# Fitting a nanobody to a fungal lectin, side chain by side chain

A phenylalanine sits on a loop of our target, a bulb-type lectin domain-containing protein from the Marasmiineae fungi. Around its aromatic ring lies a mix of hydrophobic, polar and acidic side chains, and this patch is the site for our nanobody. All structures here are modeled, and the effects on binding are estimates that no experiment has tested.

Target sequence: MFLKQLLCVTALLASALSQSFVYPYGDELPENGALERGYGLISPSGAVTFGLTESGDLLLSALGKTLWSVTGTDASFVIMQPDGNLVAYTAQFVPVWFTNTVGNDHPYNLLCQDDGNLVLYEGGNIPVWYTNTAGQVP

Starting nanobody: EVQLVESGGGLVQPGRSLTLSCAASGFTHPIIVMGWYRQAPGKQRELVAAILDDRTNYADSVKGRFTISRDNAKNSIYLQMNSLRPEDTALYYCAARDSKDLSRDYWGQGTQVTVSS

Predicted structure:
């Protein structure tokens, strides 16, 4: 009903509206944390969101603006693996996208930041992968 | 050397149970996914059950009858097969995927399960 109503009002506005996710982890995906379709991370201010859409897309947005995305996959969940790799899998555990950040300097965590960047940290403070979207919050 | 060794296969009557085991050794990188596949004569190999961390996936044909479990300390997985049917007759393979190469699965030699009266 709700999404259907938004689509009926404006196609252009629907494409500009923030994707709404469930945020069980707040702004941080810890080792072994996973986001299924409809689940995401939200920055401390609430301005930046990251998540896996119902169509299987990875989506980073700020205030309705898409900052970064991975589209065209059949991803069912994305998981912060304890080996340091962030991997999107199908329901059959086929990897369809990953950061390729395997390492040994624990912990690994993914942070959705107020500056607009999505960052994978090694050892709690060393960025080893990021979307490079800092400063893009409208 | 990477090895996956299955055990527990055999001949059983319909309606009975078997437990398959698979022990992995020789992996130098963390094992991410382990699973059971099966191949009946003249058919393609099909997924039976797989486990990734605490997530499981089952073929529709075995849901409610088969249960996969994993002992990370032993790098082993198990398949509890209840209410066996003749169509479960197949060579059952253990498979694993490590963190080194997500596109490569390692395979065991298989263990035969035969369900007949």
């Amino acid at each position: 009903m709700f999404l259907k109503q938004l689509l009926c009002v404006t196609a252009l506005l629907a494409s500009a509206l923030s994707q709404s996710f469930v945020y069980p982890y707040g702004d941080e995906l810890p080792e072994n944390g996973a986001l299924e379709r409809g689940y995401g991370l939200i920055s401390p201010s609430g301005a930046v969101t990251f998540g896996l859409t119902e169509s299987g897309d990875l989506l980073l947005s700020a205030l309705g603006k898409t900052l970064w995305s991975v589209t065209g996959t059949d991803a069912s969940f994305v998981i912060m693996q304890p080996d340091g790799n962030l991997v999107a899998y199908t329901a059959q555990f086929v990897p369809v996208w990953f950061t390729n950040t395997v390492g040994n300097d624990h912990p690994y965590n993914l942070l959705c930041q107020d500056d607009g960047n999505l960052v994978l940290y090694e050892g709690g403070n060393i960025p080893v992968w990021y979307t490079n979207t800092a400063g893009q919050v409208p | 050397e990477v090895q996956l060794v299955e055990s527990g296969g055999g001949l059983v009557q319909p309606g009975r149970s078997l437990t398959l085991s698979c022990a992995a050794s020789g992996f130098t990188h963390p094992i991410i996914v382990m699973g059971w596949y099966r191949q009946a004569p003249g058919k393609q190999r099909e997924l039976v059950a797989a486990i990734l961390d605490d997530r499981t996936n089952y073929a529709d044909s075995v849901k409610g009858r088969f249960t996969i479990s994993r002992d990370n300390a032993k790098n082993s997985i198990y398949l509890q097969m209840n209410s066996l049917r003749p169509e479960d007759t197949a060579l059952y393979y253990c498979a694993a995927r490590d963190s080194k190469d997500l596109s490569r699965d390692y395979w065991g030699q298989g263990t035969q399960v035969t369900v007949s009266s």

Residues are numbered sequentially along each chain, not by an antibody scheme. Each mutant is built from, and compared with, the best design so far, called the reference.

## 1. Ile51→Leu

Ile51, in the binder's CDR2 loop, only grazes the target's Phe93. With leucine there, predicted affinity is about the same, and the starting design remains the reference.

Leucine is just as peripheral, which probably explains why the swap matters little. The binder's Arg55 stops packing against the target's Glu36, at no apparent cost.

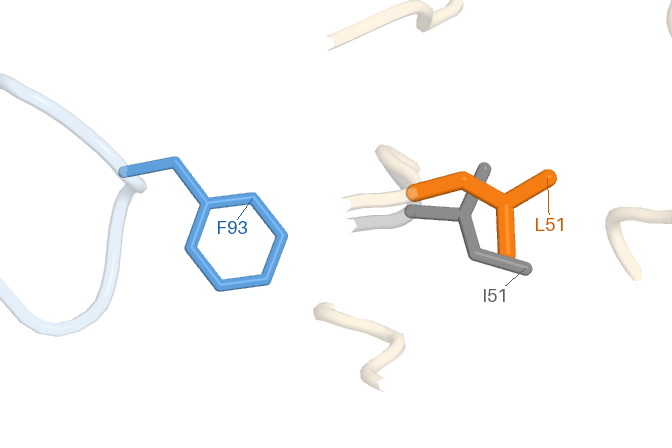
Ile51→Leu beside Phe93, with the old side chain gray, the new one orange and the target blue. The close-ups each come from a single predicted structure, whose polar contacts are dashed; the description keeps to bonds found in a majority of the models.

## 2. Leu102→Ile

Leu102, in CDR3, rests against the target's Val87, Pro95 and Phe98. For predicted binding, isoleucine is highly beneficial, and this mutant becomes the reference.

Ile102 touches the same residues. Elsewhere, the binder's framework residue Leu47 meets the target's Gln92, while Arg55 loses its packing against the target's Glu36. Branching closer to the backbone may suit this hydrophobic patch, though the contacts alone don't explain so large a gain.

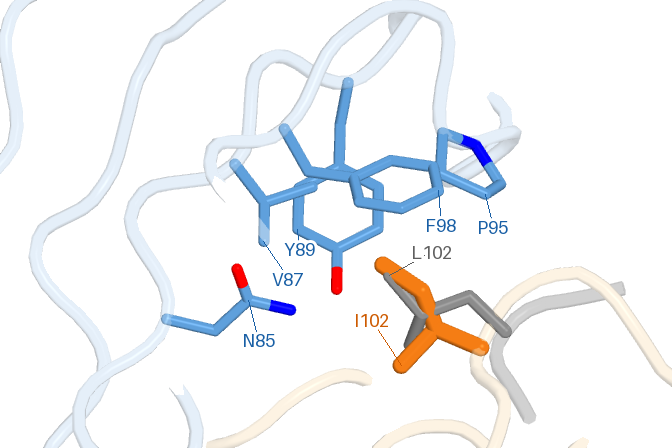
Leu102→Ile among the target's Asn85, Val87, Tyr89, Pro95 and Phe98.

## 3. Ser99→Tyr

Ser99, also in CDR3, lies against the target's Asp83. Relative to the reference, modeled binding deteriorates sharply with tyrosine, so serine stays.

The mutant cannot be placed reliably on the target, leaving no new contacts to inspect. A bulky ring may simply not fit where serine does.

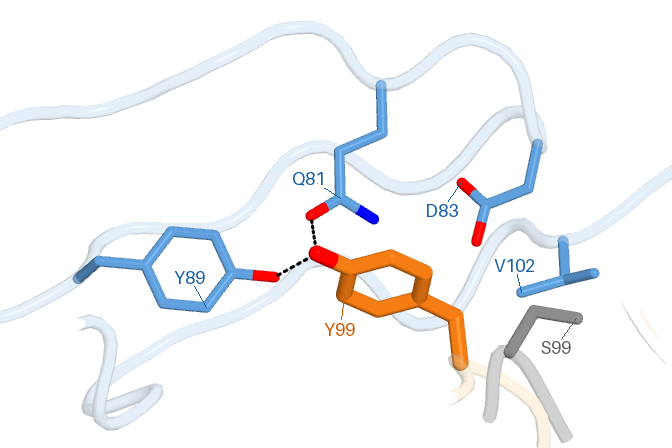
Ser99→Tyr near the target's Gln81, Asp83, Tyr89 and Val102.

## 4. Leu52→Asp and Ser99→Val

Leu52 of CDR2 presses against the target's Tyr89 and Phe93, while Ser99 meets its Asp83. Together, the substitutions are expected to weaken binding greatly, and neither is kept.

No dependable bound arrangement emerges. Aspartate would bring a charge to an aromatic surface, and valine would replace a small polar group with a branched, greasy one. Either could be responsible.

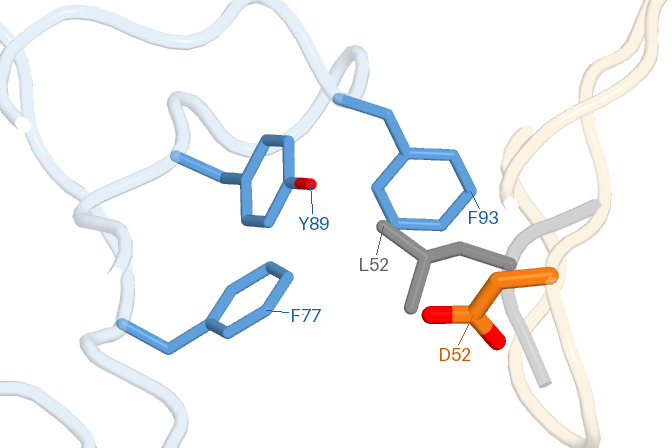
Leu52→Asp near the target's Phe77, Tyr89 and Phe93, with the mutant laid onto the earlier design's pose.

## 5. Ser99→Lys

Here Ser99, next to the target's acidic Asp83, becomes positively charged. With lysine in place, the binder is predicted to fall far short of the reference, which stands.

A salt bridge looks plausible on paper, but the model yields no trustworthy complex. Taken with the earlier substitutions, this suggests that small size matters more here than complementary charge.

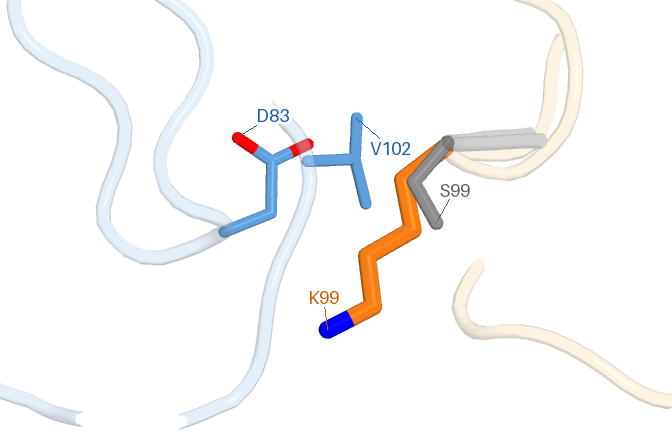
Ser99→Lys beside the target's Asp83 and Val102.

## 6. Ile102→Val

The binder's Ile102 covers the target's Val87, Pro95 and Phe98, and valine is one carbon shorter. The prediction is that this trim weakens binding severely, so isoleucine remains.

Valine still touches Pro95 and Phe98 but no longer reaches Val87. Leucine did reach it and also trailed isoleucine, so the position seems to need both isoleucine's volume and its shape.

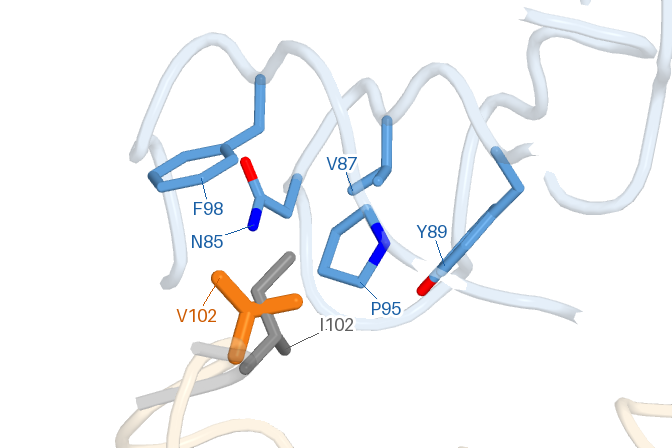
Ile102→Val among the target's Asn85, Val87, Tyr89, Pro95 and Phe98.

## 7. Ala50→Tyr and Asn57→Ala

Both CDR2 residues touch the target's Phe93. Asn57 also contacts its Gln92 and hydrogen-bonds to the backbone of its Ala91. Computed affinity for the target is much worse, and the pair is dropped.

Tyr50 touches Phe93, but Ala57 makes no lasting contact, and the binder's Arg55 comes off that ring. The binder's Ile32 now meets the target's Asp83, and the binder's Asp53 hydrogen-bonds to the target's Asn32. Crowding at position 50, lost contacts at 57, or both may have shifted the fit.

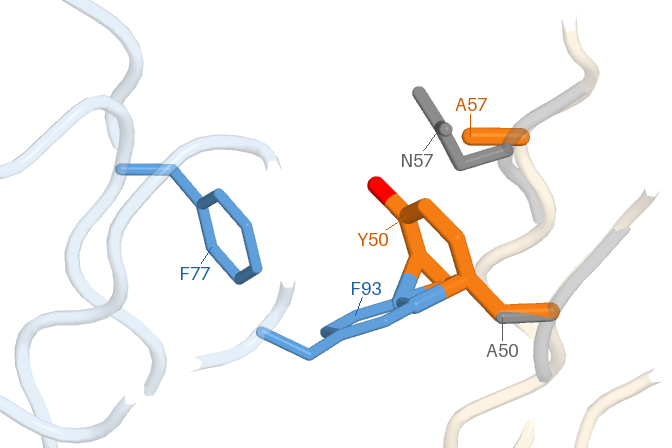
Ala50→Tyr and Asn57→Ala near the target's Phe77 and Phe93, with the old binder laid onto the new pose.

## 8. Arg55→Val

Arg55 of CDR2 forms a salt bridge with the target's Glu36 and lies along its Phe77 and Phe93. For modeled binding, valine is harmful, so arginine is retained.

Val55 keeps only the Phe77 contact. The binder's Ile32, Leu52 and Asp53 pick up the target's Asp83, Ile79 and Asn32, respectively, but these apparently cannot replace arginine's charge and reach.

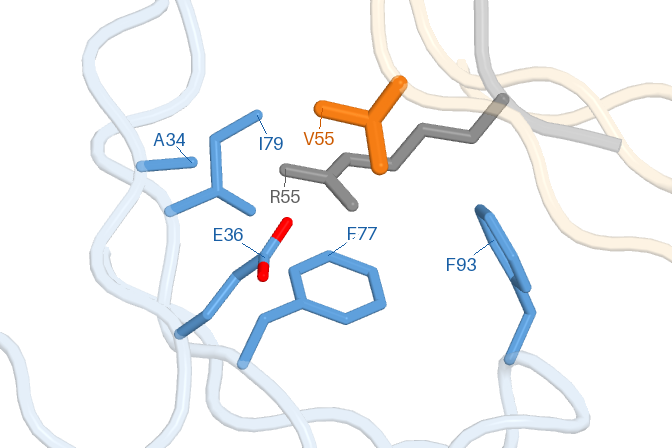
Arg55→Val with the target's Ala34, Glu36, Phe77, Ile79 and Phe93.

## 9. Arg97→Lys

Arg97 of CDR3 hydrogen-bonds to the backbone of the target's Phe93. Relative to the reference, predicted binding improves with lysine, and Lys97 joins Ile102 in the new reference.

Lysine gives up that bond and leans on the target's Pro95, while Ile102 loses touch with the target's Val87, a contact that is evidently dispensable. The slimmer side chain may settle more easily while keeping the positive charge.

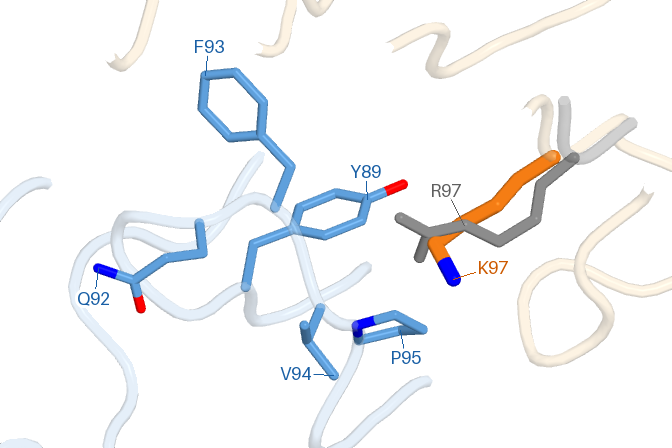
Arg97→Lys with the target's Tyr89, Gln92, Phe93, Val94 and Pro95.

## 10. Ser103→Arg

Ser103 of CDR3 just brushes the target's Pro95. Arginine is expected to leave binding about as it is, and the reference is unchanged.

The longer side chain reaches the target's Phe98. At the rim of the interface, that contact may only just repay the cost of restraining a flexible residue.

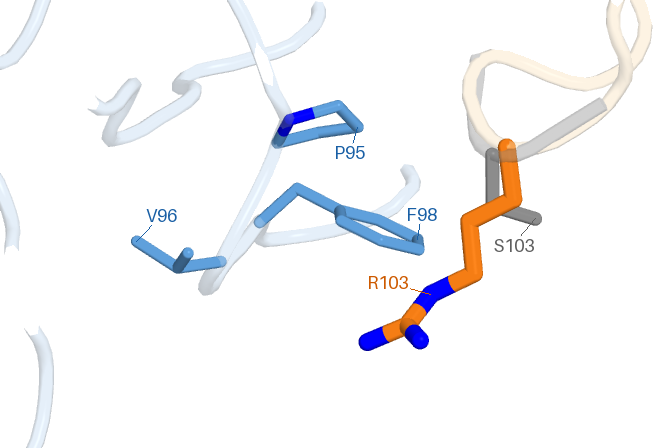
Ser103→Arg beside the target's Pro95, Val96 and Phe98.

## 11. His29→Tyr and Asn57→Tyr

His29 of CDR1 has no stable contact with the target. Asn57 touches the target's Ala91 and Phe93 and hydrogen-bonds to the Ala91 backbone. With both tyrosines in place, the binder is predicted to outperform the reference, and both are carried forward.

Tyr57 loses the hydrogen bond but lies against the target's Gln92 and Phe93, while Tyr29 finds no steady partner. Broader packing at position 57 is a plausible cause, but neither substitution is tested alone.

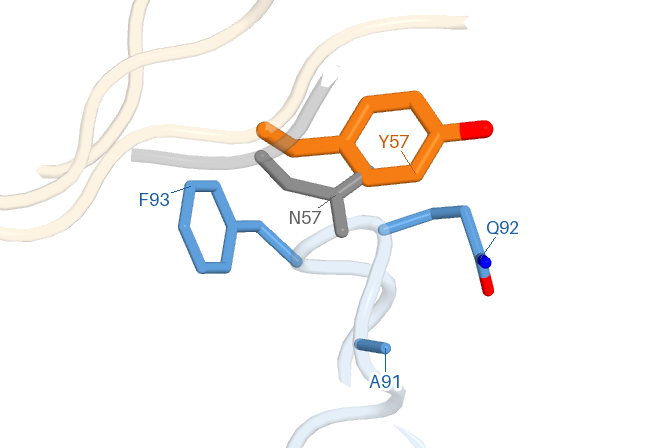
Asn57→Tyr beside the target's Ala91, Gln92 and Phe93.

## 12. Ser103→Val

In this reference, the binder's Ser103 skims the target's Pro95 and Phe98. The estimate is that valine leaves binding essentially unchanged, so serine stays.

Val103 settles against Phe98, while the binder's Ile102 loses a contact it had acquired with the target's Tyr89. As with arginine, reaching Phe98 from here seems to add little.

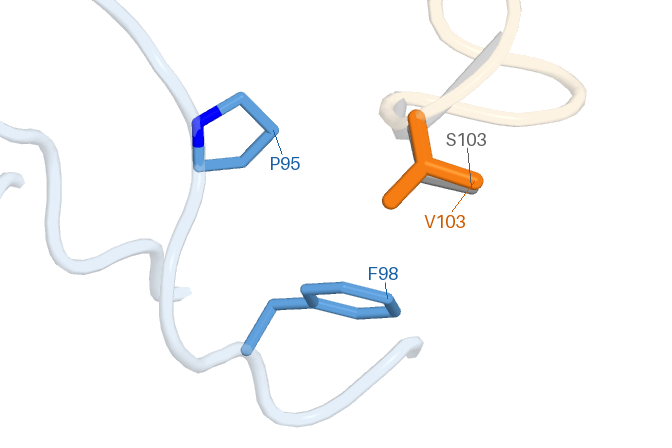
Ser103→Val beside the target's Pro95 and Phe98.

## 13. Ala50→Asn and Leu52→Trp

The binder's Ala50 and Leu52 both sit against the target's Phe93, and Leu52 also meets its Tyr89. Predicted affinity drops steeply with these substitutions, and the reference holds.

The model gives no convincing placement. Both new side chains are larger and could crowd Phe93, though their effects cannot be separated. Earlier mutants involving these positions also fit a preference for compact, nonpolar residues.

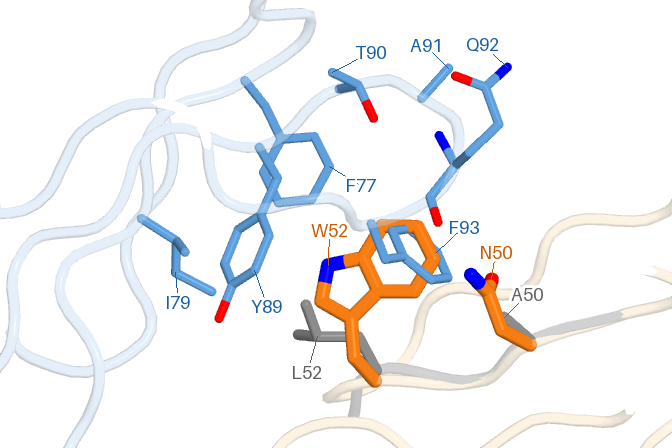
Ala50→Asn and Leu52→Trp near the target's Phe77, Ile79, Tyr89 and Phe93, with the mutant laid onto the earlier design's pose.

## 14. Ile32→Asn

Ile32 of CDR1 makes only glancing contact with the target's Gln81, Asp83 and Tyr89. For computed binding, asparagine is very harmful, and it is not adopted.

The new side chain touches Gln81 and hydrogen-bonds to Asp83. The binder's Lys100 and Ile102 gain contacts with the target's Val102 and Val87, respectively, but the binder's Ser99 leaves Asp83. The contacts don't readily explain the loss; perhaps isoleucine helps support the neighboring CDR3 loop.

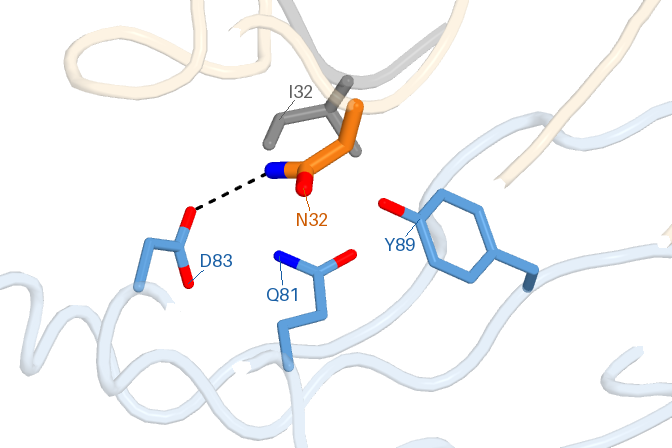
Ile32→Asn near the target's Gln81, Asp83 and Tyr89.

## 15. Lys97→Arg and Ile102→Leu

This mutant restores the starting CDR3. Beforehand, Lys97 touches the target's Pro95, and Ile102 its Tyr89, Pro95 and Phe98. Relative to the reference, predicted binding deteriorates, so lysine and isoleucine remain.

Arg97 regains its hydrogen bond to the target's Phe93 backbone, and Leu102 touches the target's Val87 instead of Tyr89. The result agrees with the earlier single substitutions, suggesting that fit around Pro95 outweighs that bond.

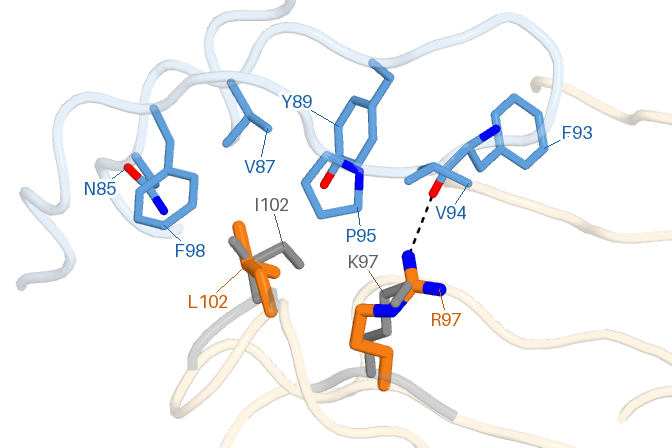
Lys97→Arg and Ile102→Leu with the target's Val87, Tyr89, Phe93, Pro95 and Phe98.

## The final design

The best design carries His29→Tyr, Asn57→Tyr, Arg97→Lys and Leu102→Ile. It is predicted to bind far better than the start, and its interface is modeled with confidence.

Final sequence: EVQLVESGGGLVQPGRSLTLSCAASGFTYPIIVMGWYRQAPGKQRELVAAILDDRTYYADSVKGRFTISRDNAKNSIYLQMNSLRPEDTALYYCAAKDSKDISRDYWGQGTQVTVSS

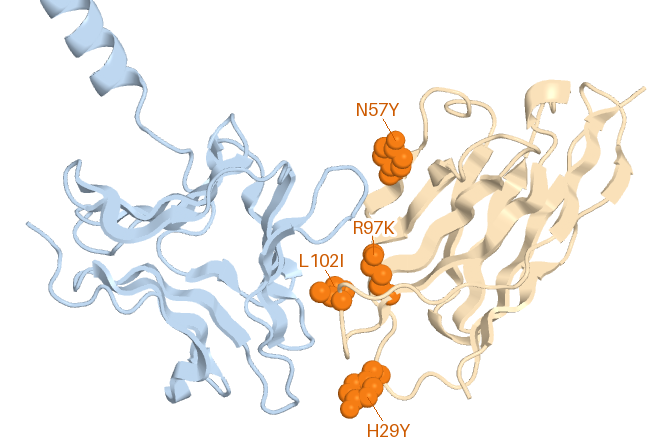
The whole final complex, with the target pale blue, the binder pale orange and the substituted side chains as orange spheres.

## What this target wants

The predictions favor surrounding the target's Phe93 and Tyr89 with modestly sized nonpolar side chains: the binder's Val33, Ala50 and Leu52. Beside them, they favor a long, positive Arg55 that pairs with the target's Glu36 and lies along its Phe77 and Phe93. The binder's Tyr57, tested only together with Tyr29, adds an aromatic face against the target's Gln92 and Phe93.

In CDR3, the models prefer lysine at 97 against the target's Pro95, a small serine at 99 beside its Asp83, and isoleucine at 102 on its Tyr89, Pro95 and Phe98. Binder position 103 tolerates arginine or valine, and 51 tolerates leucine, without clear gain.

The predictions argue against enlarging the binder's Ser99, shortening Arg55 or Ile102, or making Ile32 polar. On the evidence of paired substitutions, bulk or polarity at 50 and 52 is also best avoided. On this surface, a well-fitting shape appears to count for more than an extra hydrogen bond.